# Reviewing a minibinder interface on carboxymethylenebutenolidase

The binder covered a surface of carboxymethylenebutenolidase formed by a helix rich in aromatic residues and by several neighbouring loops, with polar and acidic side chains along the border. All the structures and binding effects described here were predicted by computation, and none was measured.

Target sequence: MGAYVTITGPDGEFQAYVATPNRPNGRALVVIQEIFGVNKVMRDLADVYAEQGYLAVVPDLFWRIQPGIDITDQTPEEWQKAFDYFGKFNVDTGIVDIQATIDYLQKTHQKVGAVGYCLGGLLAYLTATRTSITASVSYYGVGIQDRLAEVGPQTKPLLLHVASEDSFVNKDAQAAMKTGLSGQDHIHLYVYDGLDHAFARIGGQHYDAAGAALAHQRTIAFFDEHLS

Starting binder, a 79-residue miniprotein: MDSREFFRRLLDRVLRLFRRFFRRFRGGDRDEVMEELIRQLLELMEEADPEYRDQLRIIIQLILHFMRNLADRDDRRRR

At the start, binder helix 1 lay along the target helix, touching Pro76, Gln80, Phe83, Asp84 and Gly87. Binder helix 3 met Trp79, Phe83 and Phe86 on that same helix and reached across to Val142, Asp146, Ser167, Phe168 and Gln205. A script chose the substitutions, and each variant was built on and compared with the best design so far, called the template.

## The middle of helix 3

The interaction made by the L62H variant was predicted to lose a great deal of strength against the template. Binder Leu62 had rested against the target's Phe83, Phe86 and Phe168, and with histidine there the binder could no longer be placed reliably. A polar imidazole probably paid for shedding water without finding hydrogen-bond partners among those rings. The starting design remained the template.

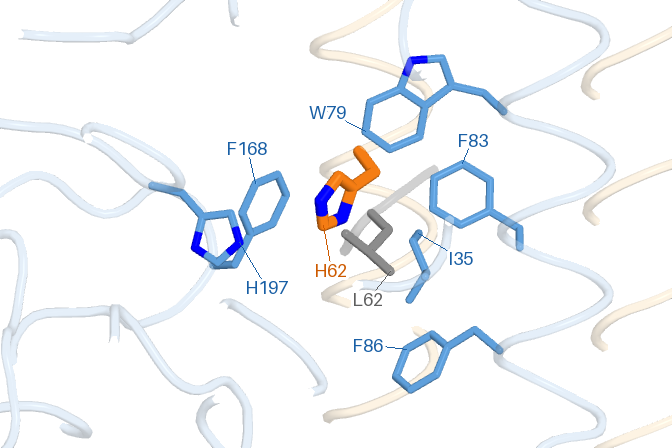
L62H, with the old side chain in gray, the new one in orange and target residues, including Phe83, Phe86 and Phe168, in blue. Dashes in these pictures mark polar contacts in a single prediction; only those that persist from model to model count as bonds in the text.

Predicted binding to the target under H65Y was improved. Binder His65 had hydrogen-bonded to target Ser167 and leaned on Phe168. Tyrosine gave up that bond, kept Phe168 and added Trp79, His197 and His206, so its larger ring appeared to suit this aromatic patch. Elsewhere, binder Leu62 reached target Ile35, and binder Asp12 no longer sat close to the like charge of target Asp84. H65Y was carried forward.

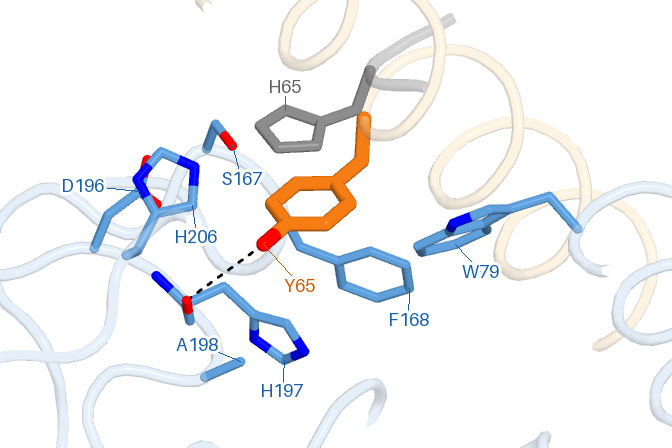
H65Y beside target Trp79, Ser167, Phe168, His197 and His206.

## The flanks and a binder loop

L15R, Q55W and R57T were made together, and the binder's modelled hold on the target became far looser. Binder Leu15 had lain against target Asp84, and Arg57 had formed a salt bridge with target Asp146. Binder Gln55 had touched target Phe86 and hydrogen-bonded to the backbone of Phe86, Gly87 and Phe89. The variant yielded no trustworthy complex. Threonine could not keep the salt bridge, and tryptophan was unlikely to reproduce the amide's bonds, but no single substitution could be blamed. All were dropped.

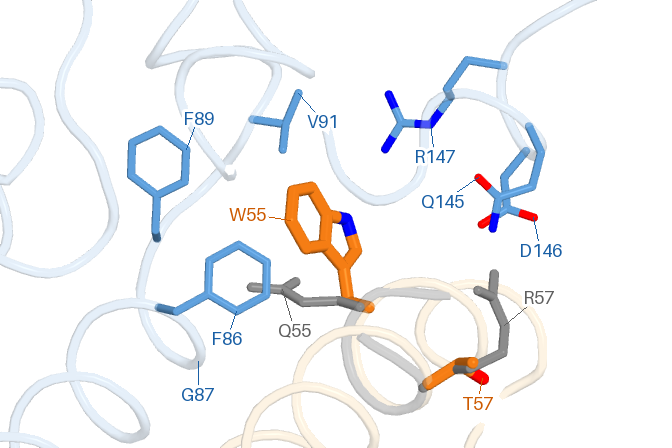
Q55W and R57T, with the variant laid onto the earlier design's pose, near target Phe86, Gly87, Phe89 and Asp146.

The interaction made by the D49P variant gained predicted strength over the template. The contacts did not explain this: binder position 49 sat in a loop and made no lasting contact with the target as either residue, and binder Asp12 even returned to the vicinity of target Asp84. Proline restricts the backbone and may have steadied the loop leading to helix 3. D49P joined the template.

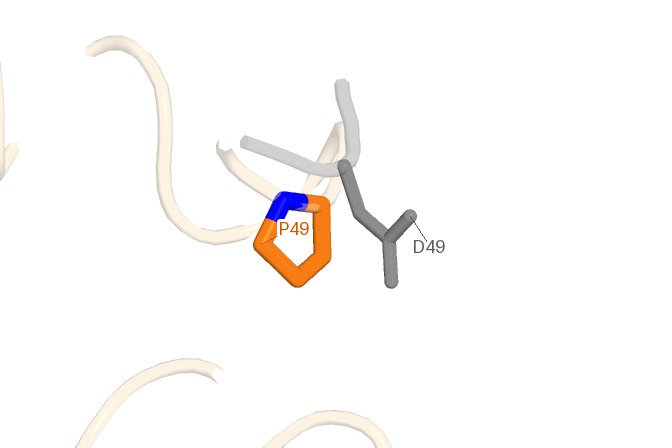
D49P, with no target residue near enough to be drawn.

Computed binding under F7Y was improved. Binder Phe7, in helix 1, had only grazed target Gly87, whereas tyrosine formed a hydrogen bond to its backbone. Glycine has no side chain to shield its main chain, and the added hydroxyl plausibly turned a marginal contact into a useful one. This variant became the template.

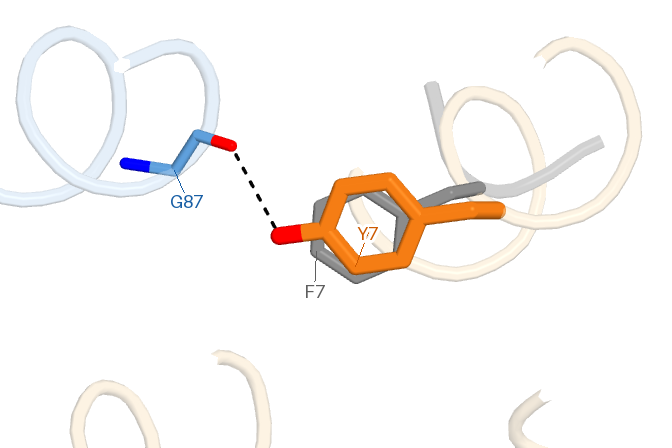
F7Y next to target Gly87.

## Helix 3 against target Phe83

With L62V, the binder's predicted hold on the target was looser. Binder Leu62 had touched target Ile35, Phe83, Phe86 and Phe168. Valine kept Phe83 and Phe168 and picked up Trp79, but lost Ile35 and Phe86. Binder Gln55 and Gln61 also stopped packing against the target, although Ile58 gained target Val142. Being hydrophobic was apparently not enough here, since the side chain also needed reach. Leucine was retained.

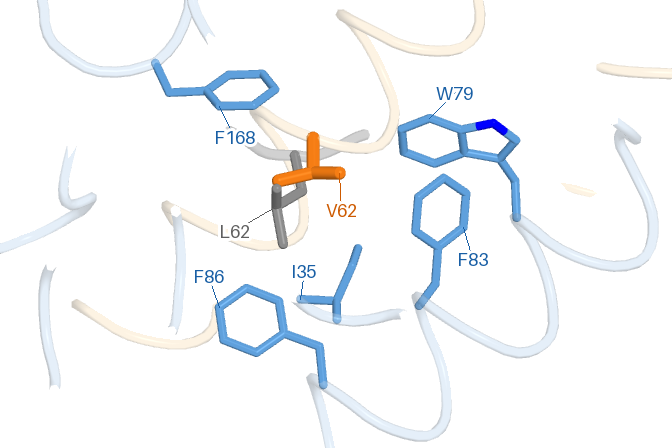
L62V among target Ile35, Trp79, Phe83, Phe86 and Phe168.

The interaction made by the I63A variant was computed to be much weaker than the template's. Alanine still touched target Phe83, as binder Ile63 had, but binder Phe18 lost target Gln80 and Phe83, and Gln55 lost its packing against target Phe86. New contacts, from the backbone of binder Leu15 to target Gln80 and from Ile58 to target Val142, did not compensate. The bulk at position 63 may have helped seat both binder helices around Phe83. The template was unchanged.

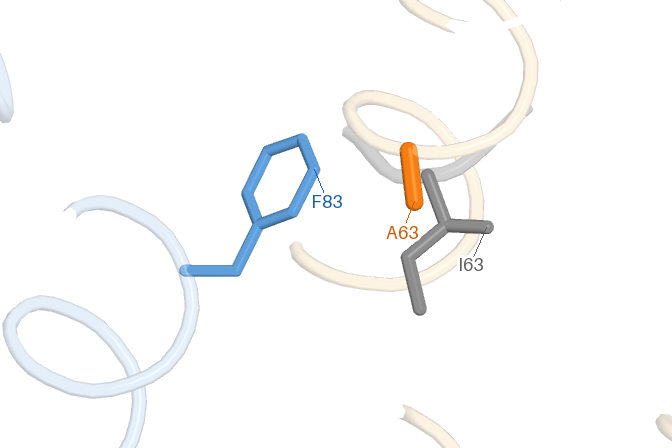
I63A beside target Phe83.

## Around target Gly87, Ser167 and Gln205

Binding under Y7K was predicted to be preserved. Lysine made no persistent contact with the target, so the bond from binder Tyr7 to the backbone of target Gly87 disappeared. Binder Tyr52 bonded to that backbone instead, and Ile58 touched target Val142. Read alongside F7Y, this suggested that a hydrogen bond to Gly87 was useful but could come from more than one position. The template kept Tyr7.

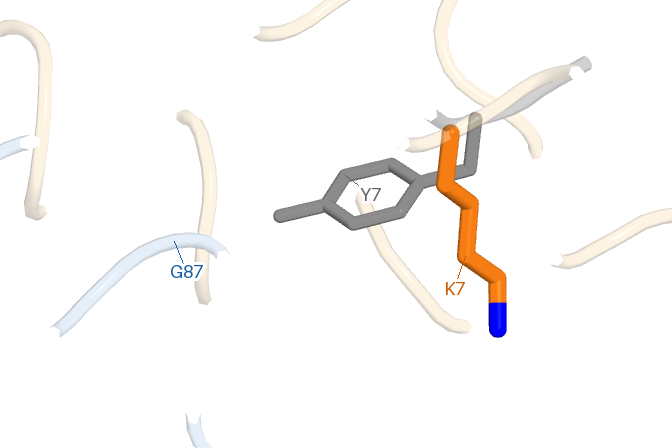
Y7K near target Gly87.

R68Q left the binder's modelled hold neither tighter nor looser. Binder Arg68 had only brushed target Ser167, and glutamine had no stable partner, so the positive charge seemed to contribute little. The substitution was not adopted. The contact between binder Ile58 and target Val142 appeared again, but having accompanied both weaker and unchanged predictions, it was a poor guide to outcome.

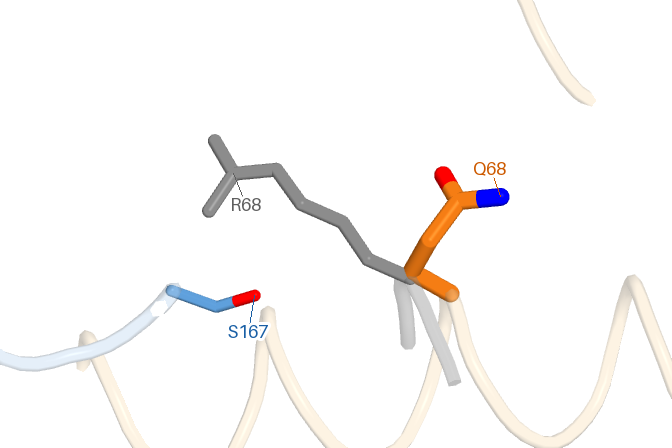
R68Q near target Ser167.

The interaction made by the D72N variant kept the predicted strength of the template. Binder Asp72, far along helix 3, had no regular contact with the target, and asparagine only skimmed target Gln205. Exchanging an acid for an amide of similar size probably mattered little so far out on the rim. Asp72 stayed.

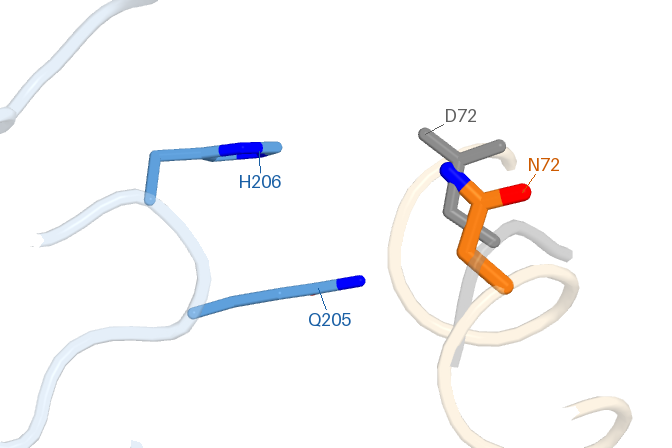
D72N near target Gln205 and His206.

Modelled binding under L11F was impaired. Binder Leu11 had sat against target Gly87. Phenylalanine kept that contact and added Asp84, while binder Ile58 again touched target Val142. The added contacts did not account for the decline, though a rigid ring may have fitted poorly where the two helices passed closely. Leu11 was kept.

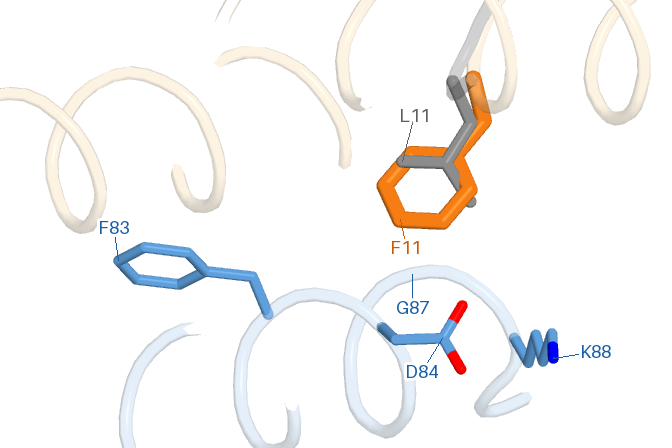
L11F against target Phe83, Asp84, Gly87 and Lys88.

## Helix 3 across the aromatic pocket and its rim

I59L, Q61G and L62F came together, and the binder's predicted hold became far tighter. At binder position 59, isoleucine had touched target Phe86 and Gly87, while leucine touched Phe83 and Phe86. Binder Gln61 had packed against target Phe168, which glycine hardly met. Binder Phe62 kept all of leucine's partners, target Ile35, Phe83, Phe86 and Phe168, and extended to Cys118 and Val142. Binder Asp54 also gained a salt bridge with target Arg147.

Fuller occupation of the hydrophobic pocket was a plausible explanation, perhaps with glycine making room. The substitutions were not tested separately, however, so the gain belonged to the set, and all three entered the template.

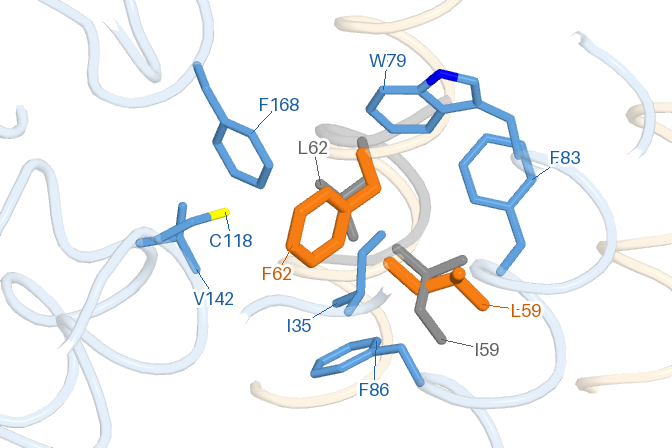
L62F and I59L among target Ile35, Phe83, Phe86, Cys118, Val142 and Phe168.

The interaction made by the N69D variant was predicted to match the template in strength. Binder Asn69 had lain against target Gln205 and hydrogen-bonded to His206. Aspartate retained a bond to His206 and shifted its packing from Gln205 to that histidine. Both side chains can accept a hydrogen bond, which may explain why they were interchangeable. Asn69 remained.

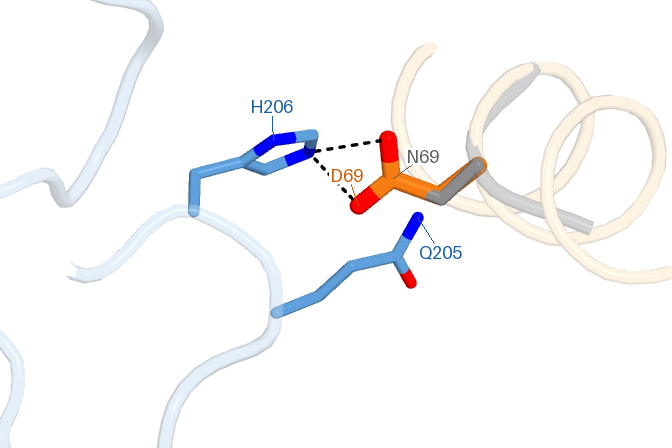
N69D beside target Gln205 and His206.

Computed binding under G61V was severely impaired. Valine packed against target Phe168, which binder Gly61 had scarcely touched, so the contacts alone gave no reason for the loss. Glutamine had been accommodated here earlier, when binder position 62 was leucine. Valine branches close to the backbone and may have crowded Phe168 or hindered the seating of binder Phe62. The template kept glycine.

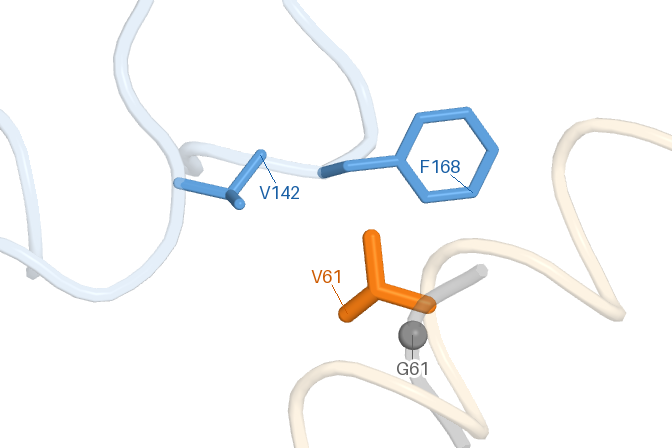
G61V near target Val142 and Phe168.

With F62S, the binder's modelled hold was far looser. Serine still touched target Phe83 and Phe168 but lost Ile35, Phe86, Cys118 and Val142, and a new bond from binder Gln55 to the backbone of target Gly87 did not make up for it. A small polar side chain presumably left the pocket underfilled. Together with histidine and valine, this pointed to a need for both size and hydrophobicity at binder position 62, without showing how much phenylalanine alone had gained over leucine. Phe62 stayed.

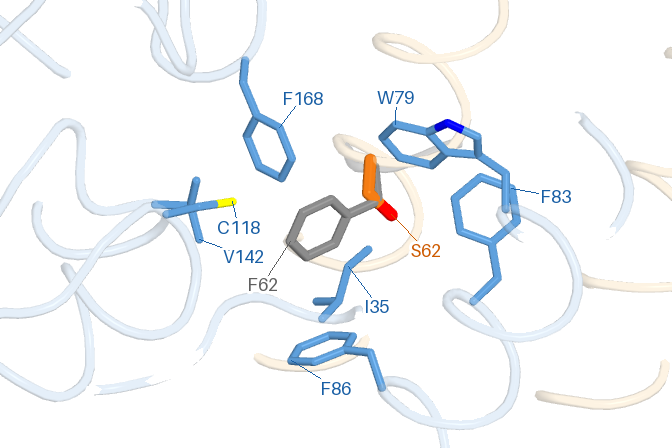
F62S among target Ile35, Phe83, Phe86, Cys118, Val142 and Phe168.

The interaction made by the D54E variant held the template's predicted strength. Binder Asp54 had formed a salt bridge with target Arg147 while lying near the like charge of Asp146. Glutamate retained both relationships and added packing against both residues. The balance of attraction and repulsion was probably much the same, and the substitution was not taken up.

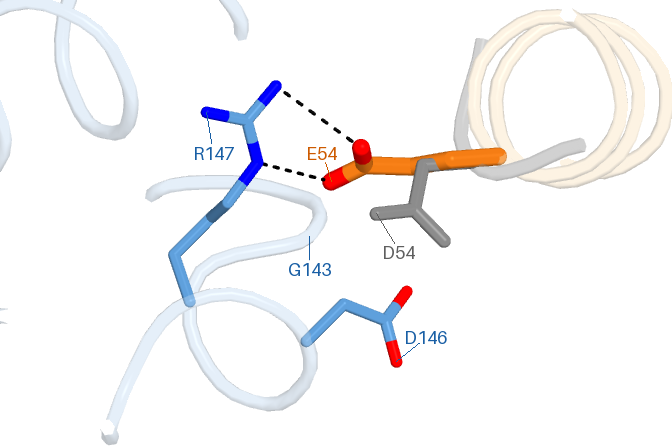
D54E near target Gly143, Asp146 and Arg147.

Predicted binding under I63M was preserved. Methionine lay against target Phe83 just as binder Ile63 had, and binder Asn69 added packing against target His206. Given the result with alanine, position 63 appeared to need hydrophobic bulk more than a particular shape. The template kept Ile63.

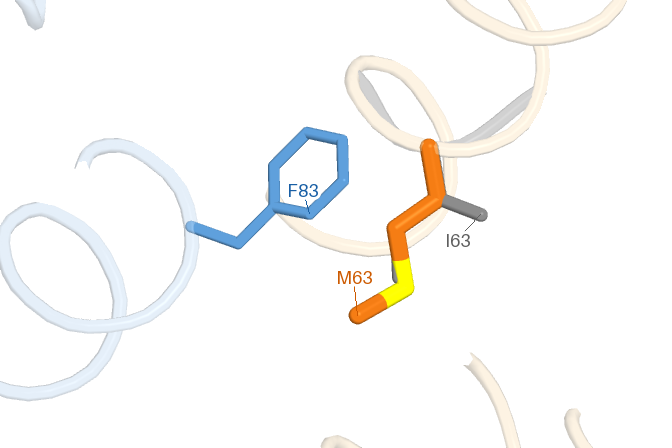
I63M beside target Phe83.

## The resulting design and the target's preferences

The best design carried F7Y, D49P, I59L, Q61G, L62F and H65Y. It was predicted to bind far better than the starting design, and its interface was modelled with confidence.

Final binder: MDSREFYRRLLDRVLRLFRRFFRRFRGGDRDEVMEELIRQLLELMEEAPPEYRDQLRILIGFILYFMRNLADRDDRRRR

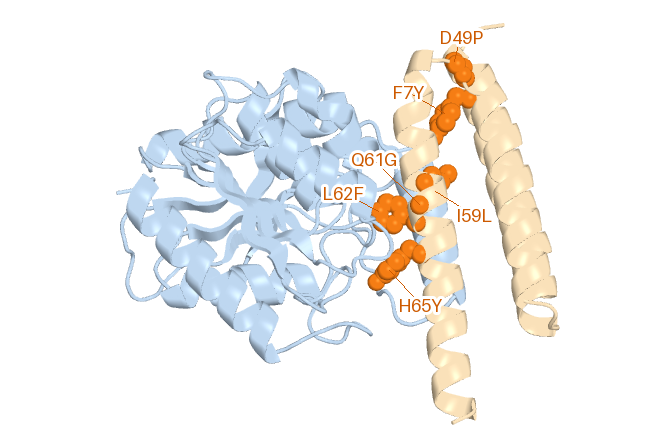
The final complex, with the target in pale blue, the binder in pale orange and the side chains that differ from the start as orange spheres.

The predictions favored a binder built around hydrophobic packing from helix 3. Position 62 needed a large nonpolar side chain for the pocket lined by target Ile35, Phe83, Phe86, Cys118, Val142 and Phe168, and the best combination was Phe62 with Leu59 and Gly61. Position 63 needed the bulk of isoleucine or methionine against target Phe83. At position 65, tyrosine was preferred over histidine for the patch around target Trp79, His197 and His206. Binder Phe18, Phe22, Ile58 and Phe66 extended the packed surface but were never varied.

Around that core, the predictions favored a hydrogen bond to the backbone of target Gly87, supplied by binder Tyr7, and proline at loop position 49. Binder Gln55 bonded to the target backbone and Arg57 paired with target Asp146, though their individual worth was not isolated. Conservative polar exchanges at binder positions 54, 68, 69 and 72 made little difference.

The predictions argued against polar or short side chains at binder position 62, alanine at 63, valine at 61 beside Phe62, phenylalanine at 11, and the combination of L15R, Q55W and R57T. They favored filling the aromatic pocket, while extra bulk at positions 11 and 61 added contact yet lowered the expected affinity.